# A four-helix binder on the bacterial regulator ExsA

## The starting design

The target is the Exoenzyme S synthesis regulatory protein ExsA, from Pseudomonadota; the stretch used here may be one domain of it. ExsA is best known as the activator of type III secretion genes in *Pseudomonas aeruginosa*. Everything below, structures and outcomes alike, is computed, not measured.

Target sequence: MMLVQALRLHLREGTPTRVGWLAALANGQMSRALAAIHADPARRWALQDLAATAGMSRSTFALRFRETVGETPMDYIARWRMLLAADRLSNTDEPLTAIALSLGYESESAFSTAFKRVIGCSPREHCRRMGTAASDARSVRAAVRADPRG

The binder is a 92-residue minibinder built from four helices.

Starting binder sequence: SDDEKALIRAILKDILGIALRQLKRWARSGKDSKKDQERIEAVAEAAQRILDDPDPSIEGVLRALEKAAEAFPDDQGYLIRHIFDLLARLAQ

The two are predicted to dock like this:
């Protein structure tokens, strides 16, 4: 069940949706942390870094973020990273390795594990569902990049 | 404040950009009827105009996201569903 219904109510009825994300963003401390996450998703964010960006202690930030956003900061970052990854997999010919490194993962394997956990399917399966030649071209390109002589 | 609203718009425009690119990819995949492909492309074009606006209303961006979500079939909208889960976290 998607949250499209809540979004539709916001648009149709002029409901006071300010309680949610507008309330979080009206709090300048939380909006600064969210903006930082979205602007630099590859950074190895520690909770302390985000708290400092928000101008809060670490424990206060963790509590407020979970209360306002509904998940931990690290889970939010993972979700945002994987959405960006899915977008690039669908719409570019970038190798999986390059996407993984650009989003702060140490390996394609670690990236693929996180992608499957968050998105619900492997990066290769995502490409196939989107009907992109990128998954096949990406596989062929990786094979070509390998030195055949070892 | 106006600075905070600008941060909101930037975040929402980034999310809309992801949704738009997925919608365009879906439209070109040939998995839907030609009539549905044309409708999806019209939704994508409208969303593109919002992204090209340097200062769109927050409501305009949210309406474009709603239309993008409506354009996806339920069984093929898993990525758009994750996008709206993210938005819902912000809307609580």
């Amino acid at each position: 069940m998607m949250l499209v219904q809540a979004l539709r109510l916001h648009l149709r009825e002029g409901t006071p949706t300010r309680v949610g994300w507008l309330a979080a963003l009206a709090n300048g401390q939380m909006s600064r942390a969210l903006a930082a996450i979205h602007a630099d998703p590859a950074r190895r964010w520690a909770l302390q870094d985000l708290a400092a960006t928000a101008g809060m202690s670490r424990s206060t930030f963790a509590l407020r973020f979970r209360e306002t956003v509904g998940e931990t900061p690290m889970d939010y970052i993972a979700r945002w990273r994987m959405l960006l990854a899915a977008d690039r997999l669908s719409n570019t010919d970038e190798p999986l390795t390059a996407i993984a490194l650009s989003l702060g993962y140490e390996s394609e394997s670690a990236f693929s594990t996180a992608f499957k956990r968050v998105i619900g399917c492997s990066p290769r399966e995502h490409c196939r569902r989107m009907g992109t030649a990128a998954s096949d071209a990406r596989s062929v390109r990786a094979a070509v990049r390998a030195d055949p002589r070892g | 404040s106006d600075d905070e609203k600008a941060l909101i718009r930037a975040i929402l425009k980034d999310i809309l950009g992801i949704a738009l690119r997925q919608l365009k990819r879906w439209a070109r995949s040939g998995k839907d009827s030609k009539k549905d492909q044309e409708r999806i492309e019209a939704v994508a074009e409208a969303a593109q105009r919002i992204l090209d606006d340097p200062d769109p209303s927050i409501e305009g961006v949210l309406r474009a996201l709603e239309k993008a979500a409506e354009a996806f079939p339920d069984d093929q909208g898993y990525l758009i569903r994750h996008i709206f889960d993210l938005l819902a976290r912000l809307a609580q």

Helices 1 and 4 do most of the touching. On helix 1, the binder's Leu7, Ile8, Ile11, Ile15 and Ile18 form a nonpolar stripe that meets the target's Trp21, Leu34, Ala35, His38, Trp80 and Leu83. Polar residues flank it: Glu4 hydrogen-bonds to the backbone of target Gly28, Arg21 forms a salt bridge with Asp87, and Arg25 hydrogen-bonds to the backbone of Ser90.

On helix 4, Tyr78 reaches Ile119, His126 and Met130 of the target, while Leu79, Ile83 and Leu86 cover Leu83 and its neighbors. Arg89 pairs with Glu71. Helix 3 contributes Glu66 and Glu70, both paired with the target's Arg8, and the C-terminal tail rests near Trp21.

Each design below is compared with the reference, meaning the best design so far. At first, that is the starting design.

## Helices 1, 3 and 4 against the target

Q: Does the Ile8 to Val, Leu79 to Phe variant represent an improvement in binding to the target?

A: No; predicted binding is neither better nor worse, and the reference stays. Ile8 touches the target's Trp21 and Leu25, and the smaller Val8 keeps only Leu25. Phe79 holds on to Leu83 and Ala86, as Leu79 does, and adds Asp87 and His126. Elsewhere, Arg21 no longer lies against Asp87, nor Arg89 against Val69. The gains and losses may roughly cancel.

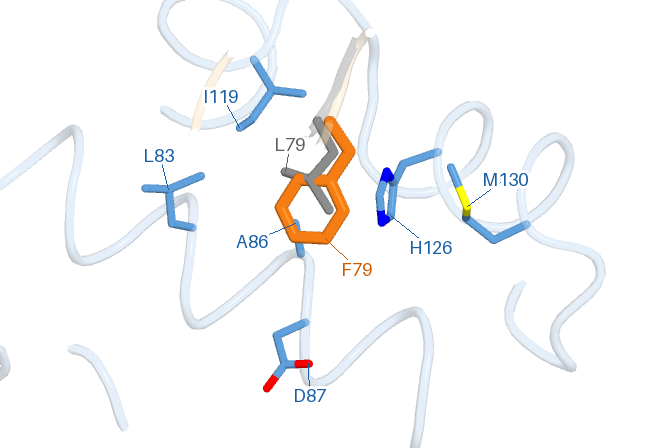
Leu79 to Phe, with the old side chain in gray, the new one in orange and target residues, including Leu83, Ala86, Asp87 and His126, in blue. The close-ups each come from a single predicted structure, whose polar contacts are dashed; the description keeps to bonds found in a majority of the models.

Q: Does Glu66 to Pro make this binder a weaker binder of the target?

A: No, a stronger one, by prediction, so Pro66 is carried forward. Glu66, on helix 3, forms a salt bridge with the target's Arg8; Pro66 has no lasting contact. The binder also settles differently: Ile8 gains Leu22, Asp14 hydrogen-bonds to His38, and Ile15 reaches His38. In exchange, Arg21 loses its packing against Asp87, Leu86 loses Trp80 and Leu90 loses Leu34. The new contacts near His38 may help, but they don't fully explain the gain.

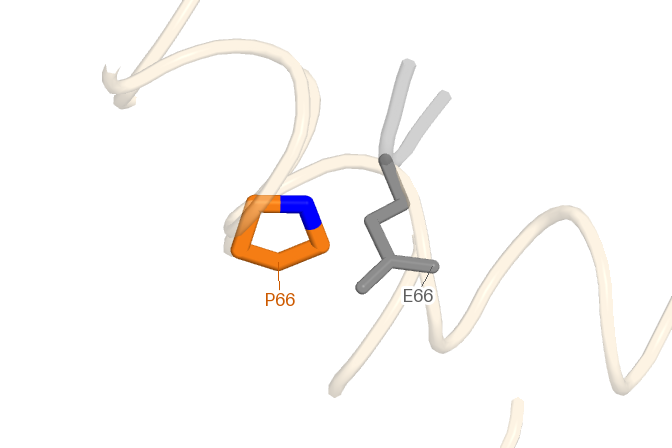
Glu66 to Pro, with the old binder laid onto the new pose; no target residue is close enough to be drawn.

Q: Tell me if Leu86 to Gln compromises binding.

A: Yes, binding is predicted to be compromised, and the reference keeps Leu86. In helix 4, Leu86 covers the target's Tyr76 and Arg79. Gln86 still touches both and adds Leu83, but the pose moves. Leu90 gains Leu34, yet loses Val69 and the hydrogen bond from its own backbone to Trp21. A likely reason is that a polar amide suits this largely nonpolar, aromatic patch less well than leucine.

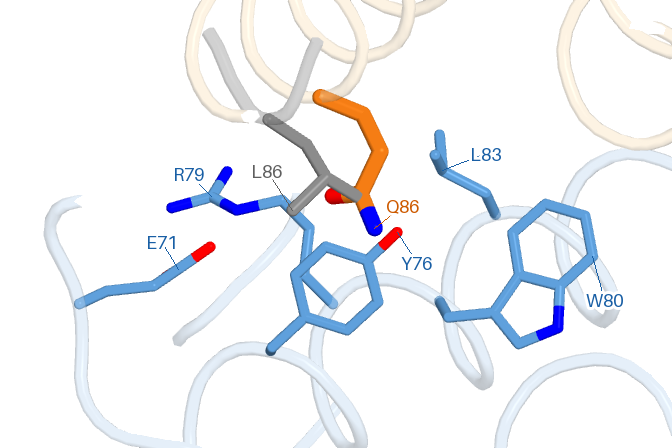
Leu86 to Gln, drawn with Glu71, Tyr76, Arg79, Trp80 and Leu83 of the target.

Q: Would the Ala68 to Leu variant be preferred over the running best for engaging the target?

A: No, the reference is predicted to bind much better, so Ala68 stays. This helix 3 residue only grazes the target's Leu3 and Leu7, and Leu68 makes no stable contact at all. The pose shifts: Arg21 gains Asn91, Leu79 gains Leu83 and Leu90 gains Leu34, while helix 1 gives up Leu7 to Ser31, Ile8 to Trp21 and Ile11 to Ala35. The larger side chain may simply not fit here.

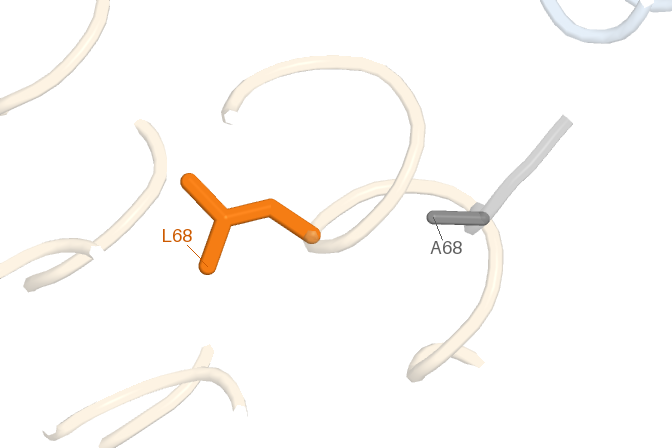
Ala68 to Leu, with the old binder laid onto the new pose; no target residue is close enough to be drawn.

## Helix 2 and the ends of the interface

Q: Does the Arg49 to Glu variant represent an improvement in binding to the target?

A: No; the prediction puts it level with the reference, which stays as it is. Arg49, on helix 2, has no lasting contact with the target. Glu49 comes to rest against the target's Leu11, and no other contact changes. An acidic side chain probably gains little from a leucine, so even a reversal of charge matters little here.

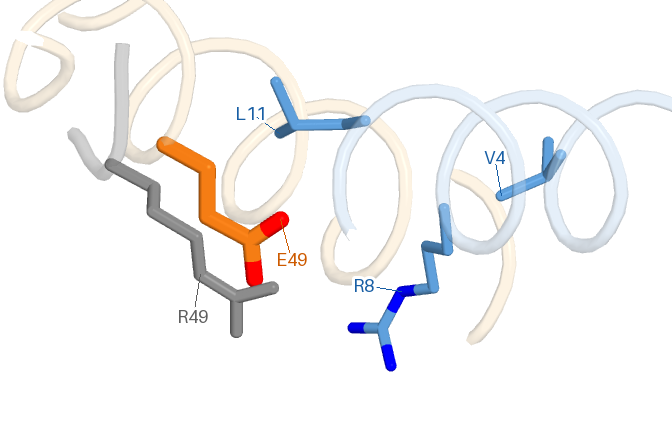
Arg49 to Glu, drawn with Val4, Arg8 and Leu11 of the target.

Q: Does the pair Ile11 to Leu and Arg25 to Val make this binder a weaker binder of the target?

A: Yes, much weaker, by prediction, and neither mutation is kept. On helix 1, Ile11 meets Leu34, Ala35 and His38; Leu11 loses Ala35. Near the helix's end, Arg25 hydrogen-bonds to the backbone of Ser90 and Met130 and lies against Ser90 and Thr132. Val25 keeps only the Ser90 contact, since its side chain cannot hydrogen-bond, a plausible part of the loss. The pose also shifts: Arg21 gains Asp87, but Ile8 loses Trp21 and Leu25, and Leu90 loses Val69. The two mutations' shares can't be separated.

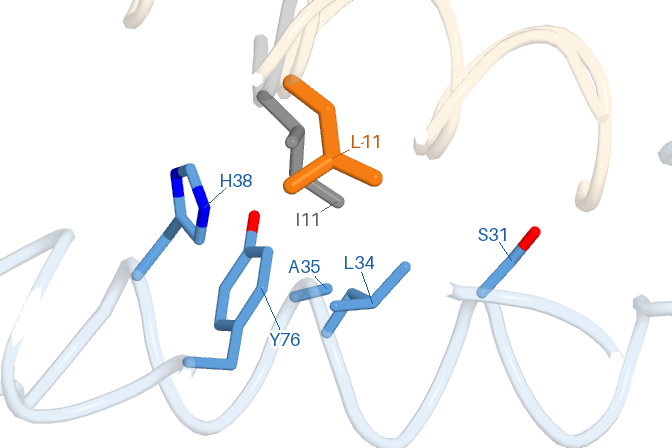
Ile11 to Leu, drawn with Ser31, Leu34, Ala35, His38 and Tyr76 of the target.

Q: Tell me if Val43 to Pro together with Arg89 to His compromises binding.

A: Yes, binding is predicted to be compromised, and the reference stands. Position 43, on helix 2, has no lasting contact before or after. At the end of helix 4, His89 keeps what Arg89 has: contact with Val69, Gly70 and Glu71, and a hydrogen bond to the backbone of Gly70. It also removes a like charge near the target's Arg79. Leu79 gains Leu83, but Leu7 loses Ser31 and Arg32, and Ile8 loses Leu22. Those losses lie away from both mutations, so the contacts don't show which one is responsible.

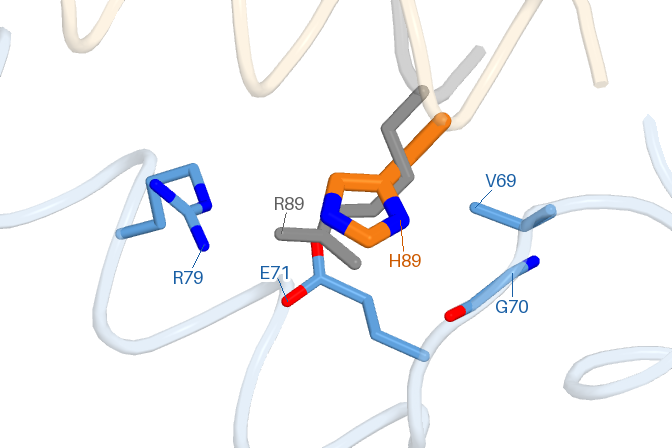
Arg89 to His, drawn with Val69, Gly70, Glu71 and Arg79 of the target.

## The middle of helix 1

Q: Would the Ile18 to Arg variant be preferred over the running best for engaging the target?

A: No, the reference is predicted to bind far better, and Ile18 stays. Ile18 nestles among the target's Trp80, Leu83, Leu84 and Asp87. The model cannot place Arg18 reliably, so its contacts are unknown. Asp87 might attract a positive charge, but a long charged side chain is probably a poor match for a site lined mostly by tryptophan and leucine.

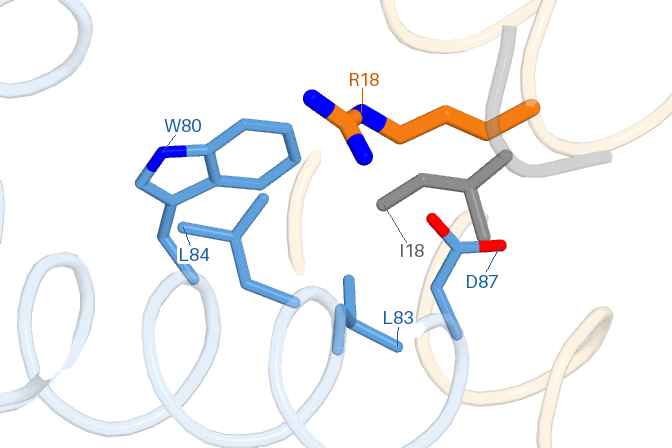
Ile18 to Arg, with the variant laid onto the earlier design's pose, near Trp80, Leu83, Leu84 and Asp87 of the target.

Q: Does the Ile18 to Val, Gly60 to Ala variant represent an improvement in binding to the target?

A: No, a regression, by prediction, so neither mutation is kept. Val18 still touches Trp80 and Asp87 but loses Leu83 and Leu84, as might be expected of a smaller side chain. Gly60, on helix 3, only brushes the target's His10, and Ala60 has no stable contact. Arg21 gains Asp87 and Leu86 gains Trp80, without rescuing the design. The loss at position 18 is the more visible one, but the pair was not separated.

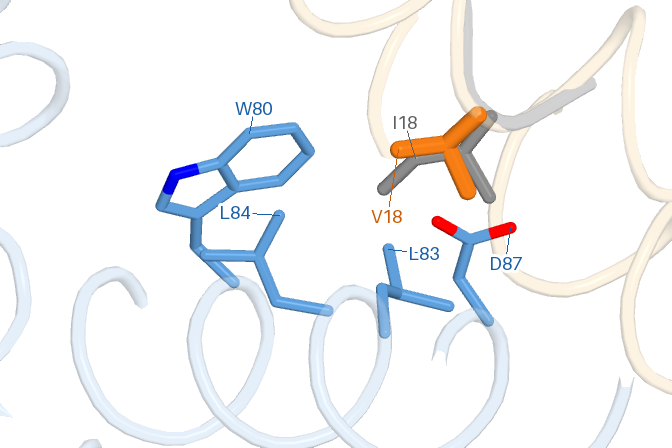
Ile18 to Val, drawn with Trp80, Leu83, Leu84 and Asp87 of the target.

Q: Does the pair Ile18 to Asn and Gln92 to Lys make this binder a weaker binder of the target?

A: Yes, far weaker, by prediction, and the reference is unchanged. Asn18 would replace isoleucine beside Trp80, Leu83, Leu84 and Asp87. Gln92, the binder's last residue, hydrogen-bonds through its own backbone to the target's Arg18. Neither new residue can be placed with confidence. A polar asparagine probably suits the nonpolar site at position 18 badly, though Lys92 may contribute too.

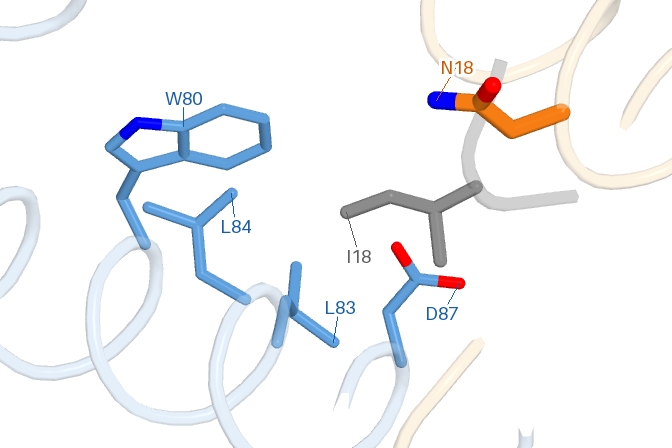
Ile18 to Asn, with the variant laid onto the earlier design's pose, near Trp80, Leu83, Leu84 and Asp87 of the target.

Q: Tell me if Gln22 to Asn together with Arg39 to Gln compromises binding.

A: Yes, binding is predicted to be badly compromised, and both original residues stay. Gln22, on helix 1, makes only light contact with the target's Ser90 and Met130; Arg39, on helix 2, makes none that lasts. The model gives no dependable position for either replacement. Such slight contacts don't explain so large a drop.

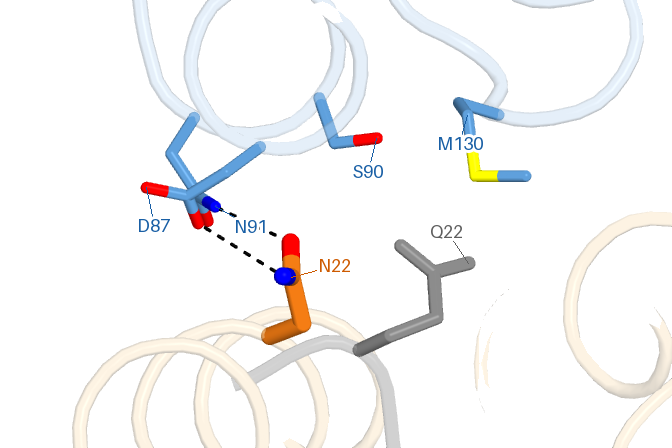
Gln22 to Asn, drawn with Asp87, Ser90, Asn91 and Met130 of the target.

## Helix 4 and the C-terminal tail

Q: Would the Ile83 to Ala, Ala91 to Pro variant be preferred over the running best for engaging the target?

A: Yes, it is predicted to bind better, and both mutations join Pro66 in the reference. On helix 4, Ala83 still touches the target's Leu83, as Ile83 does. In the tail, Ala91 just grazes Trp21, whereas Pro91 rests against Asn27 and Leu34. The pose shifts: Ile8 gains Ser31 but loses Trp21, Leu79 gains Leu83, and Leu86 gains Trp80. Glu4 loses Ala26 and its hydrogen bond to the backbone of Gly28. The tail's added nonpolar contact may help, but the pair shares the credit.

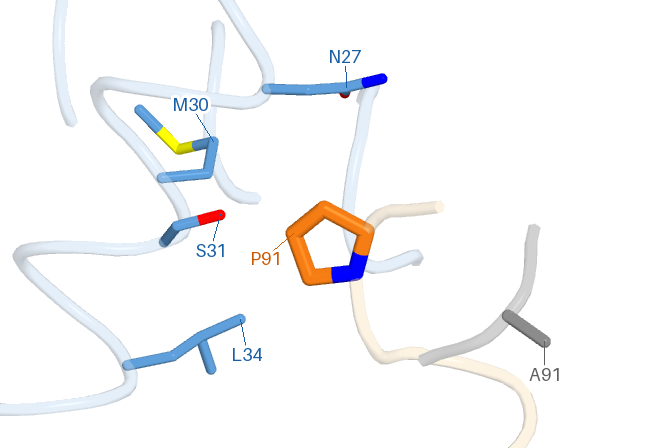
Ala91 to Pro, with the old binder laid onto the new pose, near Asn27, Met30, Ser31 and Leu34 of the target.

Q: Does the Leu86 to Gln variant, now in the new reference, represent an improvement in binding to the target?

A: No, a regression, by prediction, so Leu86 stays. Here Leu86 touches Tyr76, Arg79, Trp80 and Leu83, and Gln86 keeps all but Leu83. No other contact changes. The inference is the same as before: a polar side chain is a poorer partner for this patch.

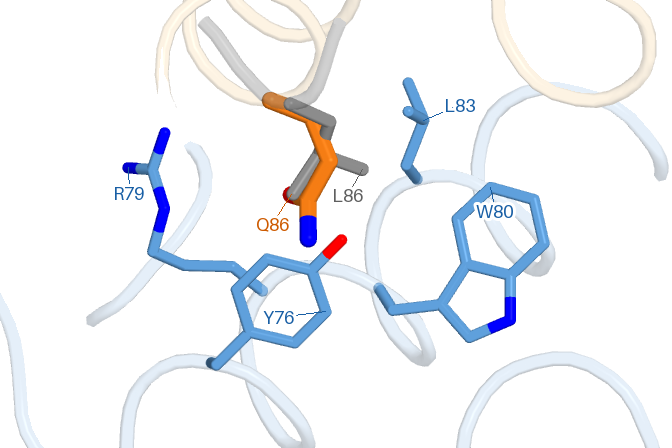
Leu86 to Gln in the newer reference, drawn with Tyr76, Arg79, Trp80 and Leu83 of the target.

Q: Does the pair Leu86 to Gln and Arg89 to Lys make this binder a weaker binder of the target?

A: Yes, much weaker, by prediction, and neither is kept. Arg89 hydrogen-bonds to the backbone of Val69 and Gly70, lies against Val69 and Glu71, and forms a salt bridge with Glu71, despite the nearby like charge of Arg79. Neither Gln86 nor Lys89 can be placed reliably. Gln86 alone costs less in this same reference, so Lys89 may add to the damage even though it keeps the positive charge.

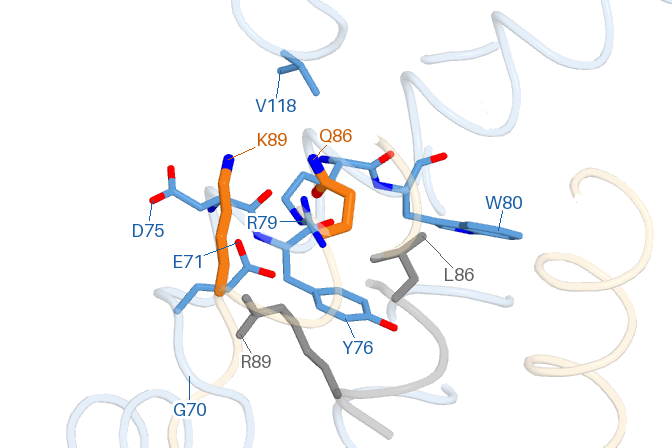
Leu86 to Gln and Arg89 to Lys, with the variant laid onto the earlier design's pose, near Gly70, Glu71, Tyr76, Arg79 and Trp80 of the target.

## Helices 1 and 4 together

Q: Tell me if Ile11 to Val together with His82 to Leu compromises binding.

A: It doesn't; it is predicted to strengthen it, and both mutations enter the reference. Val11 keeps all of Ile11's partners: Leu34, Ala35 and His38. On helix 4, His82 touches Ile119, while Leu82 turns to Arg79 and Leu83. Ile8 also gains Leu34, and Leu79 gains His126. A nonpolar side chain beside Leu83 is a reasonable source of the gain, though the two mutations were not tested apart.

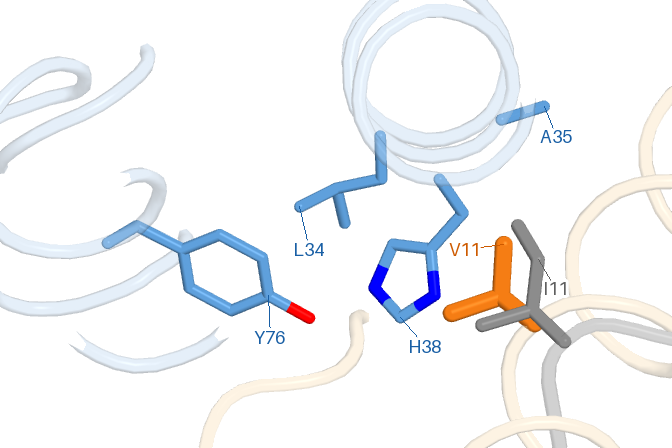
Ile11 to Val, drawn with Leu34, Ala35, His38 and Tyr76 of the target.

Q: Would the Glu4 to Asp, Arg25 to Ala variant be preferred over the running best for engaging the target?

A: No, the reference is predicted to bind far better, and it keeps both residues. At the start of helix 1, Asp4 retains Glu4's contact with Gly28 and its salt bridge with Arg32, but packs less closely against Arg32. Ala25 loses everything Arg25 has: the hydrogen bonds to the backbone of Ser90 and Met130, and the contact with Ser90. Ile8 also loses Leu34. Alanine's inability to hydrogen-bond through its side chain probably matters, but Asp4 can't be ruled out.

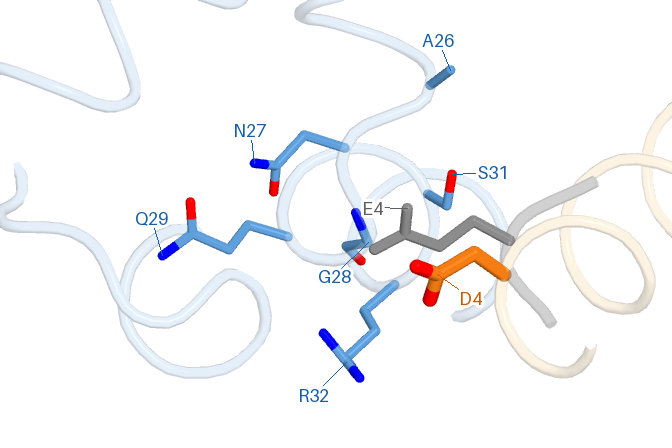
Glu4 to Asp, drawn with Ala26, Asn27, Gly28, Gln29, Ser31 and Arg32 of the target.

Q: Does the Glu4 to Asp, Leu86 to Gln variant represent an improvement in binding to the target?

A: No, a regression, by prediction, and the reference stands. Asp4 again keeps Gly28 and the Arg32 salt bridge while losing some packing. Gln86 keeps Tyr76, gains Leu83 and hydrogen-bonds to Arg79, but loses Trp80. Leu82 gains Ile119; Ile8 loses Leu34, and Leu79 loses both Leu83 and His126. The new hydrogen bond probably doesn't repay the lost nonpolar contact.

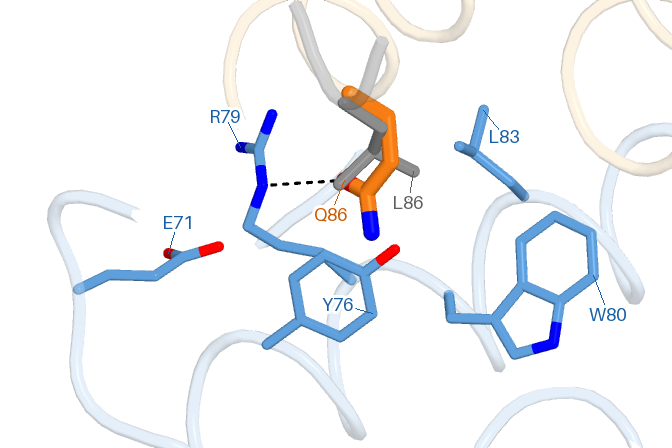
Leu86 to Gln alongside Glu4 to Asp, drawn with Glu71, Tyr76, Arg79, Trp80 and Leu83 of the target.

## The final design and what this target wants

The best design carries Val11, Pro66, Leu82, Ala83 and Pro91, and is predicted to bind far better than the starting one.

Final binder sequence: SDDEKALIRAVLKDILGIALRQLKRWARSGKDSKKDQERIEAVAEAAQRILDDPDPSIEGVLRALPKAAEAFPDDQGYLIRLAFDLLARLPQ

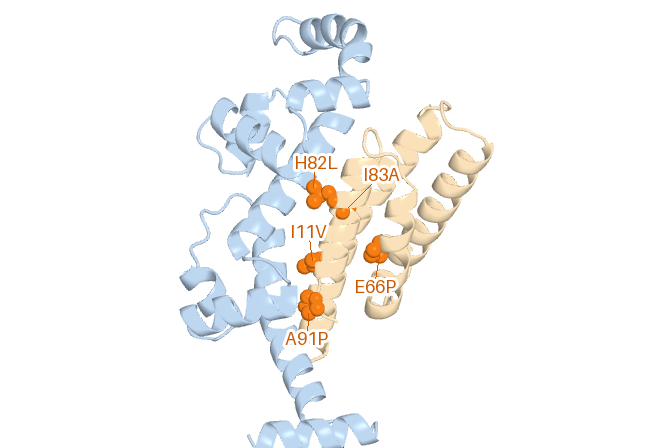
The whole final complex, with the target in pale blue, the binder in pale orange and the side chains that differ from the start as orange spheres.

The predictions favor a nonpolar core with polar contacts at its edges. Position 18 wants isoleucine beside Trp80, Leu83 and Leu84: arginine alone is predicted to be very costly, and valine and asparagine also fare worse, each with a partner mutation. Position 86 wants leucine against Tyr76, Arg79 and Trp80; glutamine loses every time, twice on its own.

Around that core, position 11 accepts valine against Leu34, Ala35 and His38, while leucine appears only in a losing pair. Leucine at 82, alanine at 83 and proline at 91 all arrive in winning pairs, so their separate worth is unknown. Phenylalanine at 79 looks tolerable.

At the edges, keep arginine at 25 for the backbone of Ser90 and Met130; both replacements fall in much weaker designs, though never alone. Keep arginine at 89 near Gly70 and Glu71, since histidine and lysine also sit in losing pairs. Glutamate at 4, facing Arg32, is the safer choice over aspartate, with the same caution.

On helix 3, proline at 66 helps and leucine at 68 hurts, each tested alone, though contacts explain neither well. Above all, the predictions advise against putting polar or charged side chains into the nonpolar surface around Trp80 and Leu83, or giving up arginine's hydrogen bonds at the rim.